The surface we are looking at is mostly helical: a strip of nonpolar side chains, with charged and polar residues set along it. It belongs to the PTS lactose/cellobiose transporter subunit IIA from Coriobacteriales, and a 72-residue minibinder covers it with two helices.

Here is the target sequence: MDEDEISAVAMKVILNAGDARNCLDEATAKLEAFDFDGVEKALEEADQKILLAHNAQTGMIQRQAAGEKFEYSLLLVHAQDTLMTIDAELHLFKRLVPVFKALKAQN

And here is the starting binder: DDNNDEIIEMILNIIEDVRKDYEEFVEEIDEVGEDNPDDDDMQRYLEVIKRRAAFVHRGQISFLLDLLRALQ

Every structure and outcome here is computed, so better and worse reflect predictions, not measured affinities.

At the outset, the binder's first helix places N3 and N4 at target Q106, I7 against target A102 and L103, and M10 against target P98 and V99. Binder I14, D17 and D21 gather around target R95, with D21 forming a salt bridge. The second helix reaches from target Q64, past D81 and M84, to L92. We compare each mutant with the working design, meaning the best design so far. Substitutions always refer to the binder.

Carrying N3R+I7A+L64Q, the binder is predicted to bind less well than the starting design. It has no reliable placement on the target, so we can reason only from the old contacts. Alanine shortens the side chain that lay against target A102 and L103, glutamine puts a polar group where leucine met target L92, and arginine replaces the asparagine at target Q106. Lost nonpolar packing is a plausible cause, and we keep the starting design.

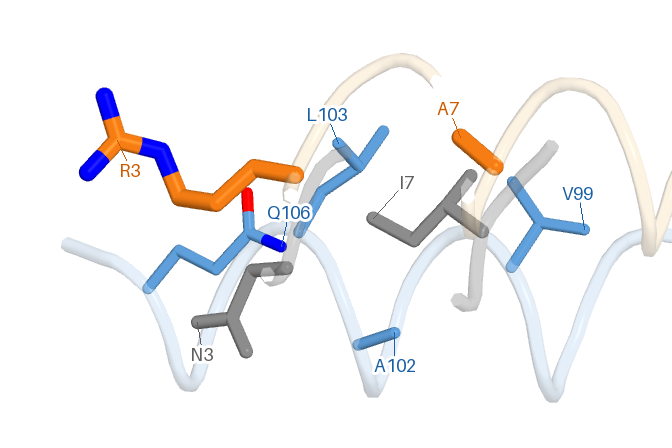
I7A and N3R near target V99, A102, L103 and Q106, with old side chains in gray, new ones in orange and target residues in blue. Each close-up shows one of several predicted models, with close polar atoms joined by dashes; the description keeps to bonds found in a majority of the models.

The I11M+D17E+F63R mutant shows poorer predicted binding, and its position is also uncertain. In the working design, I11 grazes target V99, D17 rests on target R95, and F63 brushes target L92 and L96. Bringing a charged arginine toward those leucines may be costly, though we cannot separate it from its companions.

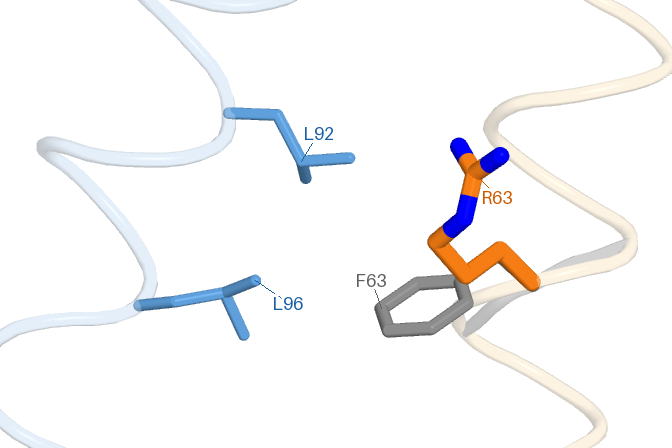
F63R beside target L92 and L96, with the mutant laid onto the earlier design's pose.

Once I11Y+D21Y is introduced, the design is expected to become a weaker binder. No dependable complex emerges. Tyrosine cannot reproduce the salt bridge from binder D21 to target R95, and the other new ring may crowd target V99. Either could contribute.

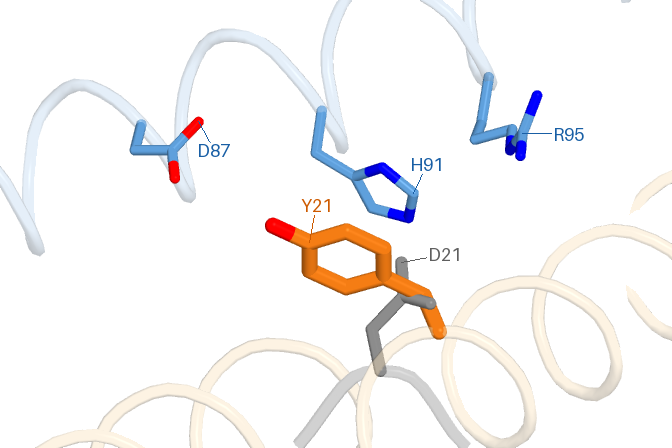
D21Y with target D87, H91 and R95.

With N3M+I7V+F63R+L71A, modelled binding is impaired relative to the working design. The new contacts cannot be read with confidence. This mutant again shortens binder I7 and puts a charge near target L92 and L96, while also trimming binder L71, which lightly met target L103. Those repeated features are suspects, but neither is tested alone.

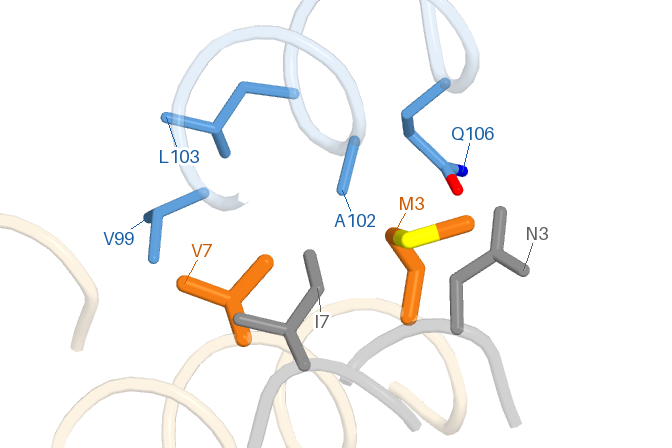
I7V and N3M near target V99, A102, L103 and Q106.

The D17Q+M42Y+R52K mutant shows better predicted binding. Where aspartate simply lay against target R95, glutamine now makes a hydrogen bond, which its longer reach and amide oxygen could allow. Binder Y42 extends the old contact with target Q64 to A65, and binder N36 gains a hydrogen bond to the backbone of that alanine. Binder K52 keeps the salt bridge to target D81, trading a hydrogen bond to the target V77 backbone for contact with target M84, although binder F25 leaves that methionine. The credit belongs to the set, which becomes our working design.

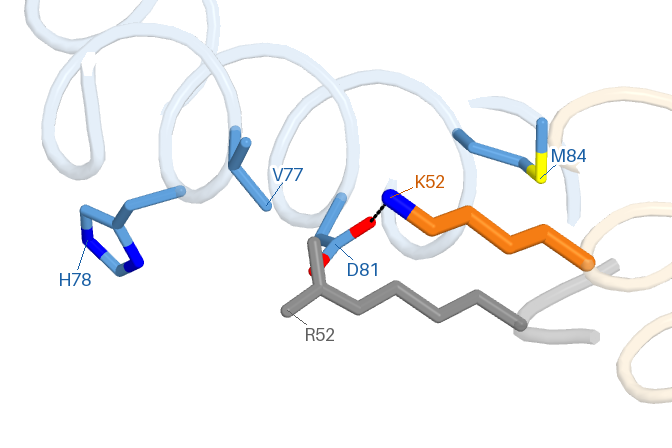
R52K among target V77, H78, D81 and M84.

Once A54L+V56I goes in, we have a tighter binder by prediction. Isoleucine is one carbon larger than valine, and it reaches target T85 as well as M84. Binder I11 also settles against target V99. Position 54 has no lasting target contact before or after, so any contribution there is probably indirect. We carry both substitutions forward.

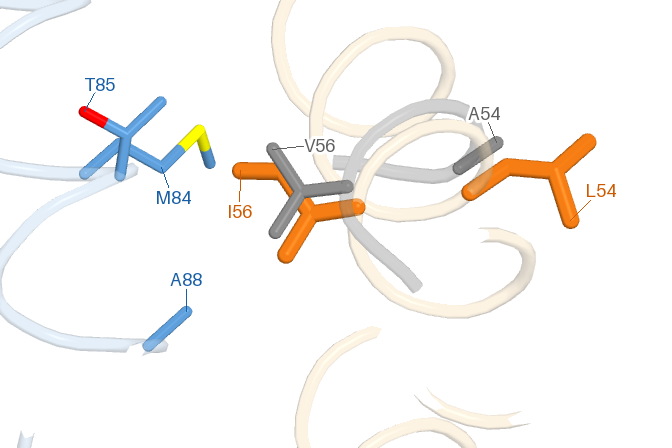
V56I and A54L with target M84, T85 and A88.

Carrying Q17M+L64V+L67I, the binder falls behind the working design in computed binding. Methionine still lies against target R95 but gives up the hydrogen bond. Binder V64 remains on target L92, and I67 makes firmer contact with target L96, while binder K52 loses target M84. The added nonpolar contact apparently does not repay the losses.

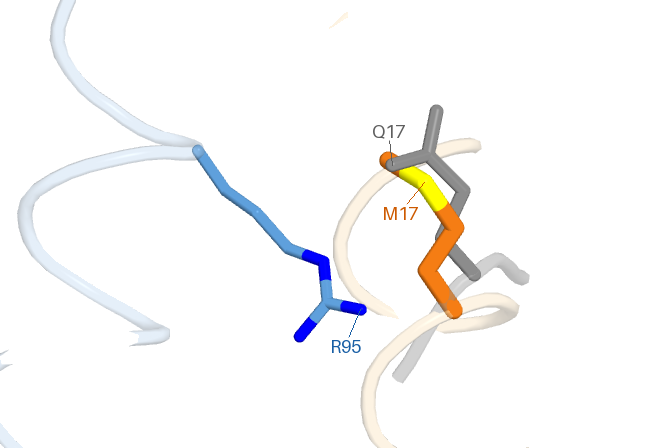
Q17M beside target R95.

The Q17W+I49R+F63L mutant shows poorer binding in the prediction. Tryptophan also keeps contact with target R95 without the hydrogen bond. Leucine at 63 only skims target L92, which phenylalanine covered, and position 49 stays marginal at target M84. The missing bond and the thinner packing are both reasonable explanations.

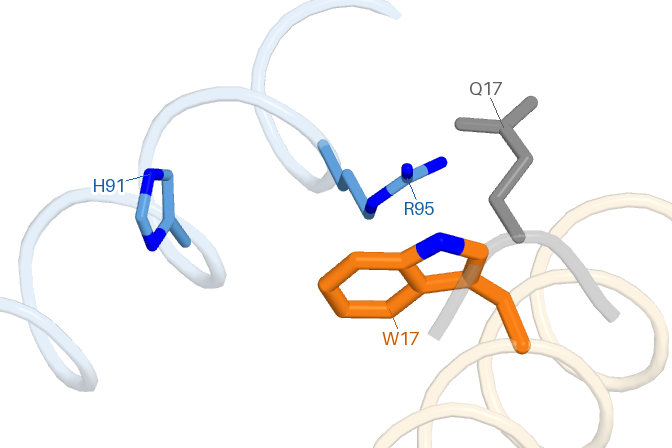
Q17W with target H91 and R95.

Once D41G+V48A is introduced, the binder is predicted to be neither appreciably tighter nor weaker. Glycine removes a glancing contact with target K69, and position 48 has no persistent partner on the target either way. Little changes at the interface, which fits the result. The working design stays as it is.

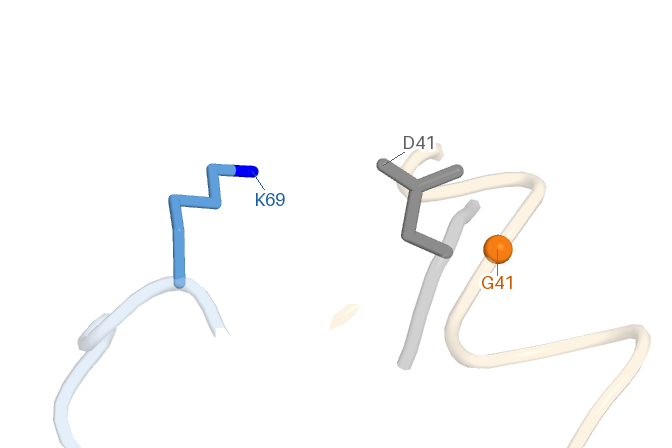
D41G near target K69.

With Q17F+D41T, the binder is severely impaired in predicted binding. It no longer has a trustworthy placement. Phenylalanine lacks the amide that bonded to target R95, and threonine, which is less comfortable in helices than many residues, replaces an aspartate at the fringe of target K69. The old contacts alone do not explain so large a drop.

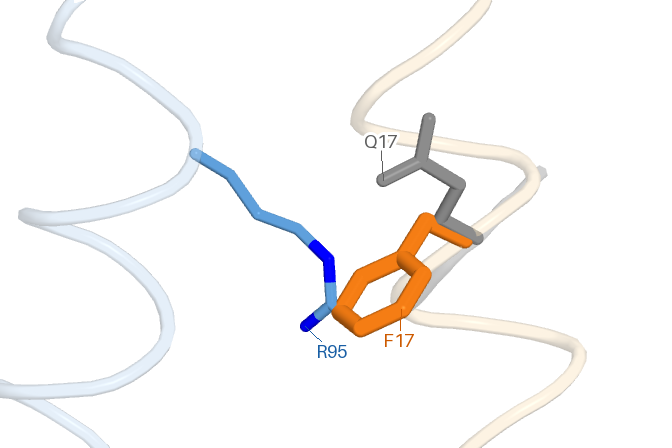
Q17F beside target R95, with the mutant laid onto the earlier design's pose.

The M10A+D41N mutant shows far poorer modelled binding, with no convincing bound arrangement. In the working design, M10 spreads across target P98, V99 and A102, and a methyl group could hardly cover that patch. Since binder D41 only grazes target K69, the lost methionine is the likelier cause, though that remains an inference.

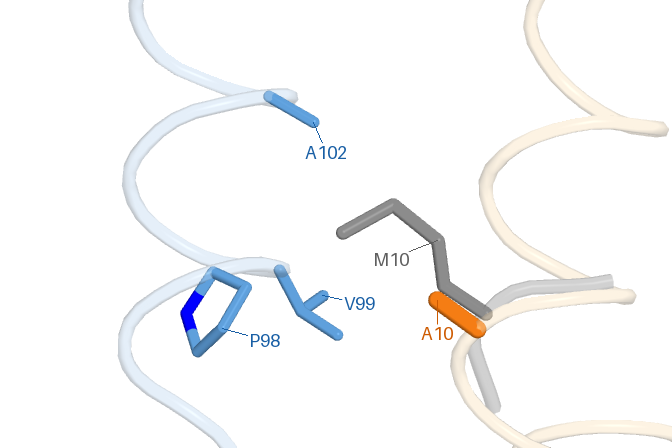
M10A with target P98, V99 and A102.

Once Q17W+I56W is introduced, we expect a far weaker binder. Its placement is unresolved. Along with giving up the glutamine at target R95, it puts a very large ring where isoleucine fitted against target M84 and T85. The earlier mutant containing Q17W kept a defined pose, so crowding at 56 is a reasonable guess.

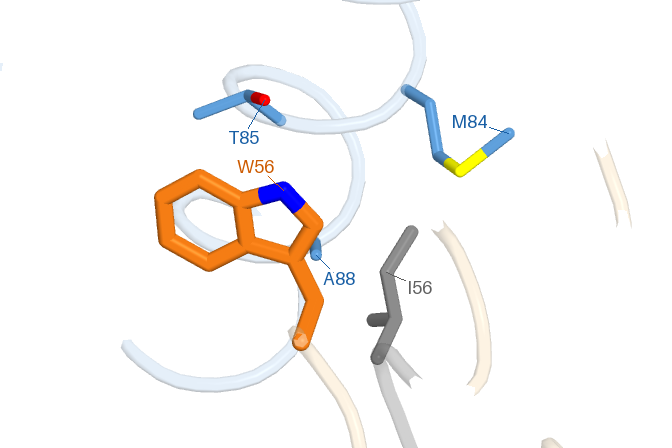
I56W with target M84, T85 and A88.

Carrying V32L+R44L, the binder improves on the working design in predicted binding. Valine at 32 had no regular partner on the target, whereas the longer leucine reaches target I61, a natural nonpolar pairing. Position 44 makes no sustained target contact with either side chain at this stage, and binder I11 loses its packing with target V99. The new contact may help, as may leucine's preference for helices. Both substitutions stay.

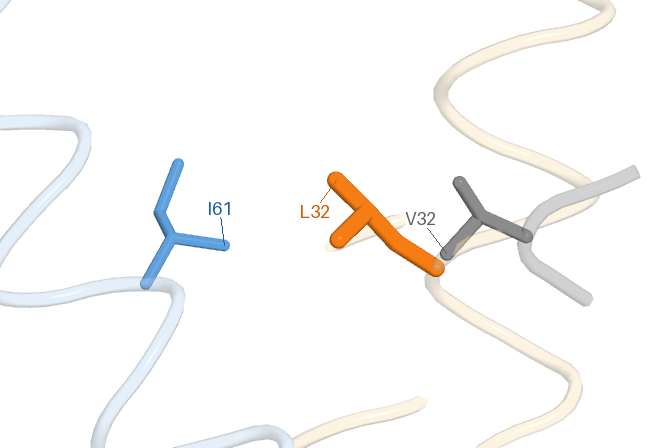
V32L beside target I61.

The N3G+V48A+S62A mutant shows better computed binding. Glycine gives up the asparagine's packing against target Q106 but retains the backbone hydrogen bond, which needs no side chain. Positions 48 and 62 do not steadily engage the target, and binder I14 loses contact with target L96. The contacts do not explain this gain, but all three substitutions join the working design.

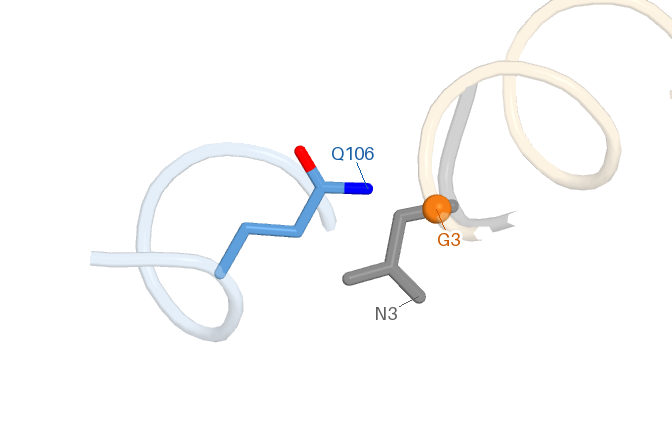
N3G beside target Q106.

Once D41G+G59E+L67M+L68I is introduced, the design becomes a tighter binder in the model. Going in, binder D41 has a salt bridge to target K69 and rests against target E71 and Y72. Glycine surrenders these for a faint touch on target F70. Meanwhile, flexible M67 settles onto target L96, which leucine scarcely reached, and binder I14 regains that residue as F63 leaves it. Positions 59 and 68 have no stable target contacts. A better fit around target L96 may outweigh the lost salt bridge, and we keep the whole set.

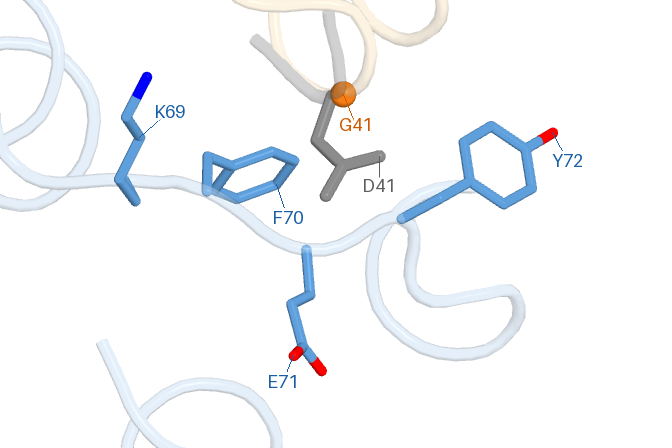
D41G with target K69, F70, E71 and Y72.

With N4H+I7F+Q60I, predicted binding is greatly impaired relative to the working design. Isoleucine at 60 touches target L92 but cannot make glutamine's hydrogen bond to the target A88 backbone. Binder F7 keeps target A102, L103 and Q106 as neighbours, while position 4 loses its slight contact with Q106. Binder G3 also loses its hydrogen bond, and I11 and I14 come away from target V99 and L96, respectively. Perhaps the larger ring lifts the first helix while the second loses a polar anchor.

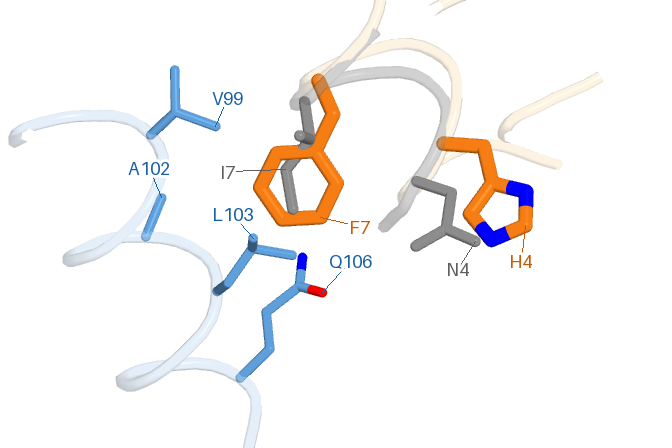
I7F and N4H near target V99, A102, L103 and Q106.

The I7M+I49V+L64F mutant shows much poorer predicted binding, and it cannot be placed reliably. Each substitution reshapes an existing contact: binder I7 with target A102, L103 and Q106, binder I49 with target Q80 and M84, and binder L64 with target L92. All the replacements are nonpolar, which suggests that shape matters here as well as greasiness.

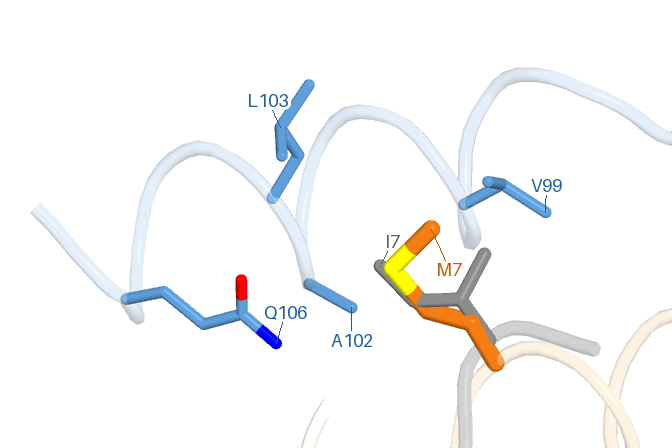
I7M near target V99, A102, L103 and Q106.

The best design overall is therefore the one completed by D41G+G59E+L67M+L68I, which also carries D17Q+M42Y+R52K, A54L+V56I, V32L+R44L and N3G+V48A+S62A. It is predicted to bind far better than the start, with a confidently modelled interface.

Here is its sequence: DDGNDEIIEMILNIIEQVRKDYEEFVEEIDELGEDNPDDDGYQLYLEAIKRKALFIHREQIAFLLDMIRALQ

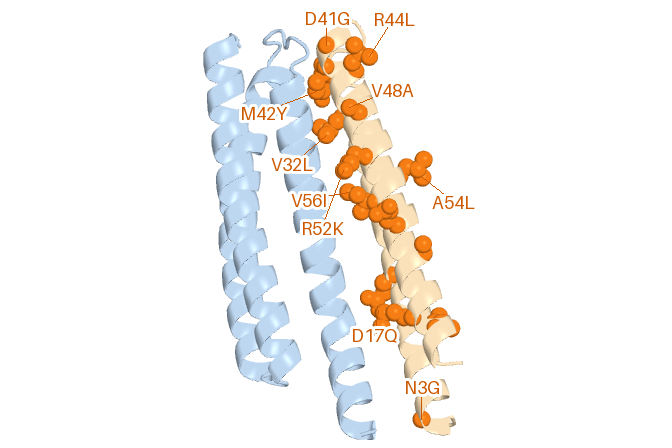
The whole final complex, with the target in pale blue, the binder in pale orange and side chains that differ from the start as orange spheres.

So what does this target want? Along the binder's first helix, the predictions favor medium-sized nonpolar side chains, with I7, M10, I11 and I14 covering the target from L96 to L103. On the second helix, they favor I49 and I56 at target M84, F63 and L64 at target L92, and methionine at 67 against target L96. Binder Y42, L44 and Y45 extend the footprint over target Q64, Y72 and F70, respectively.

The favored polar partners are binder Q17 and D21 for target R95, Q60 for the target A88 backbone, and K52 beside target D81. Glycine is accommodated at binder positions 3 and 41.

The predictions disfavor mutants that replace binder Q17 with a nonpolar or aromatic residue, remove the polar groups of D21 or Q60, truncate M10, put tryptophan at 56, or change I7, F63 or L64 in the ways tried. Because the substitutions all come in groups, these are inferences about individual positions. Taken together, they favor close-fitting nonpolar coverage of the strip, with the polar contacts to target R95 and the A88 backbone preserved.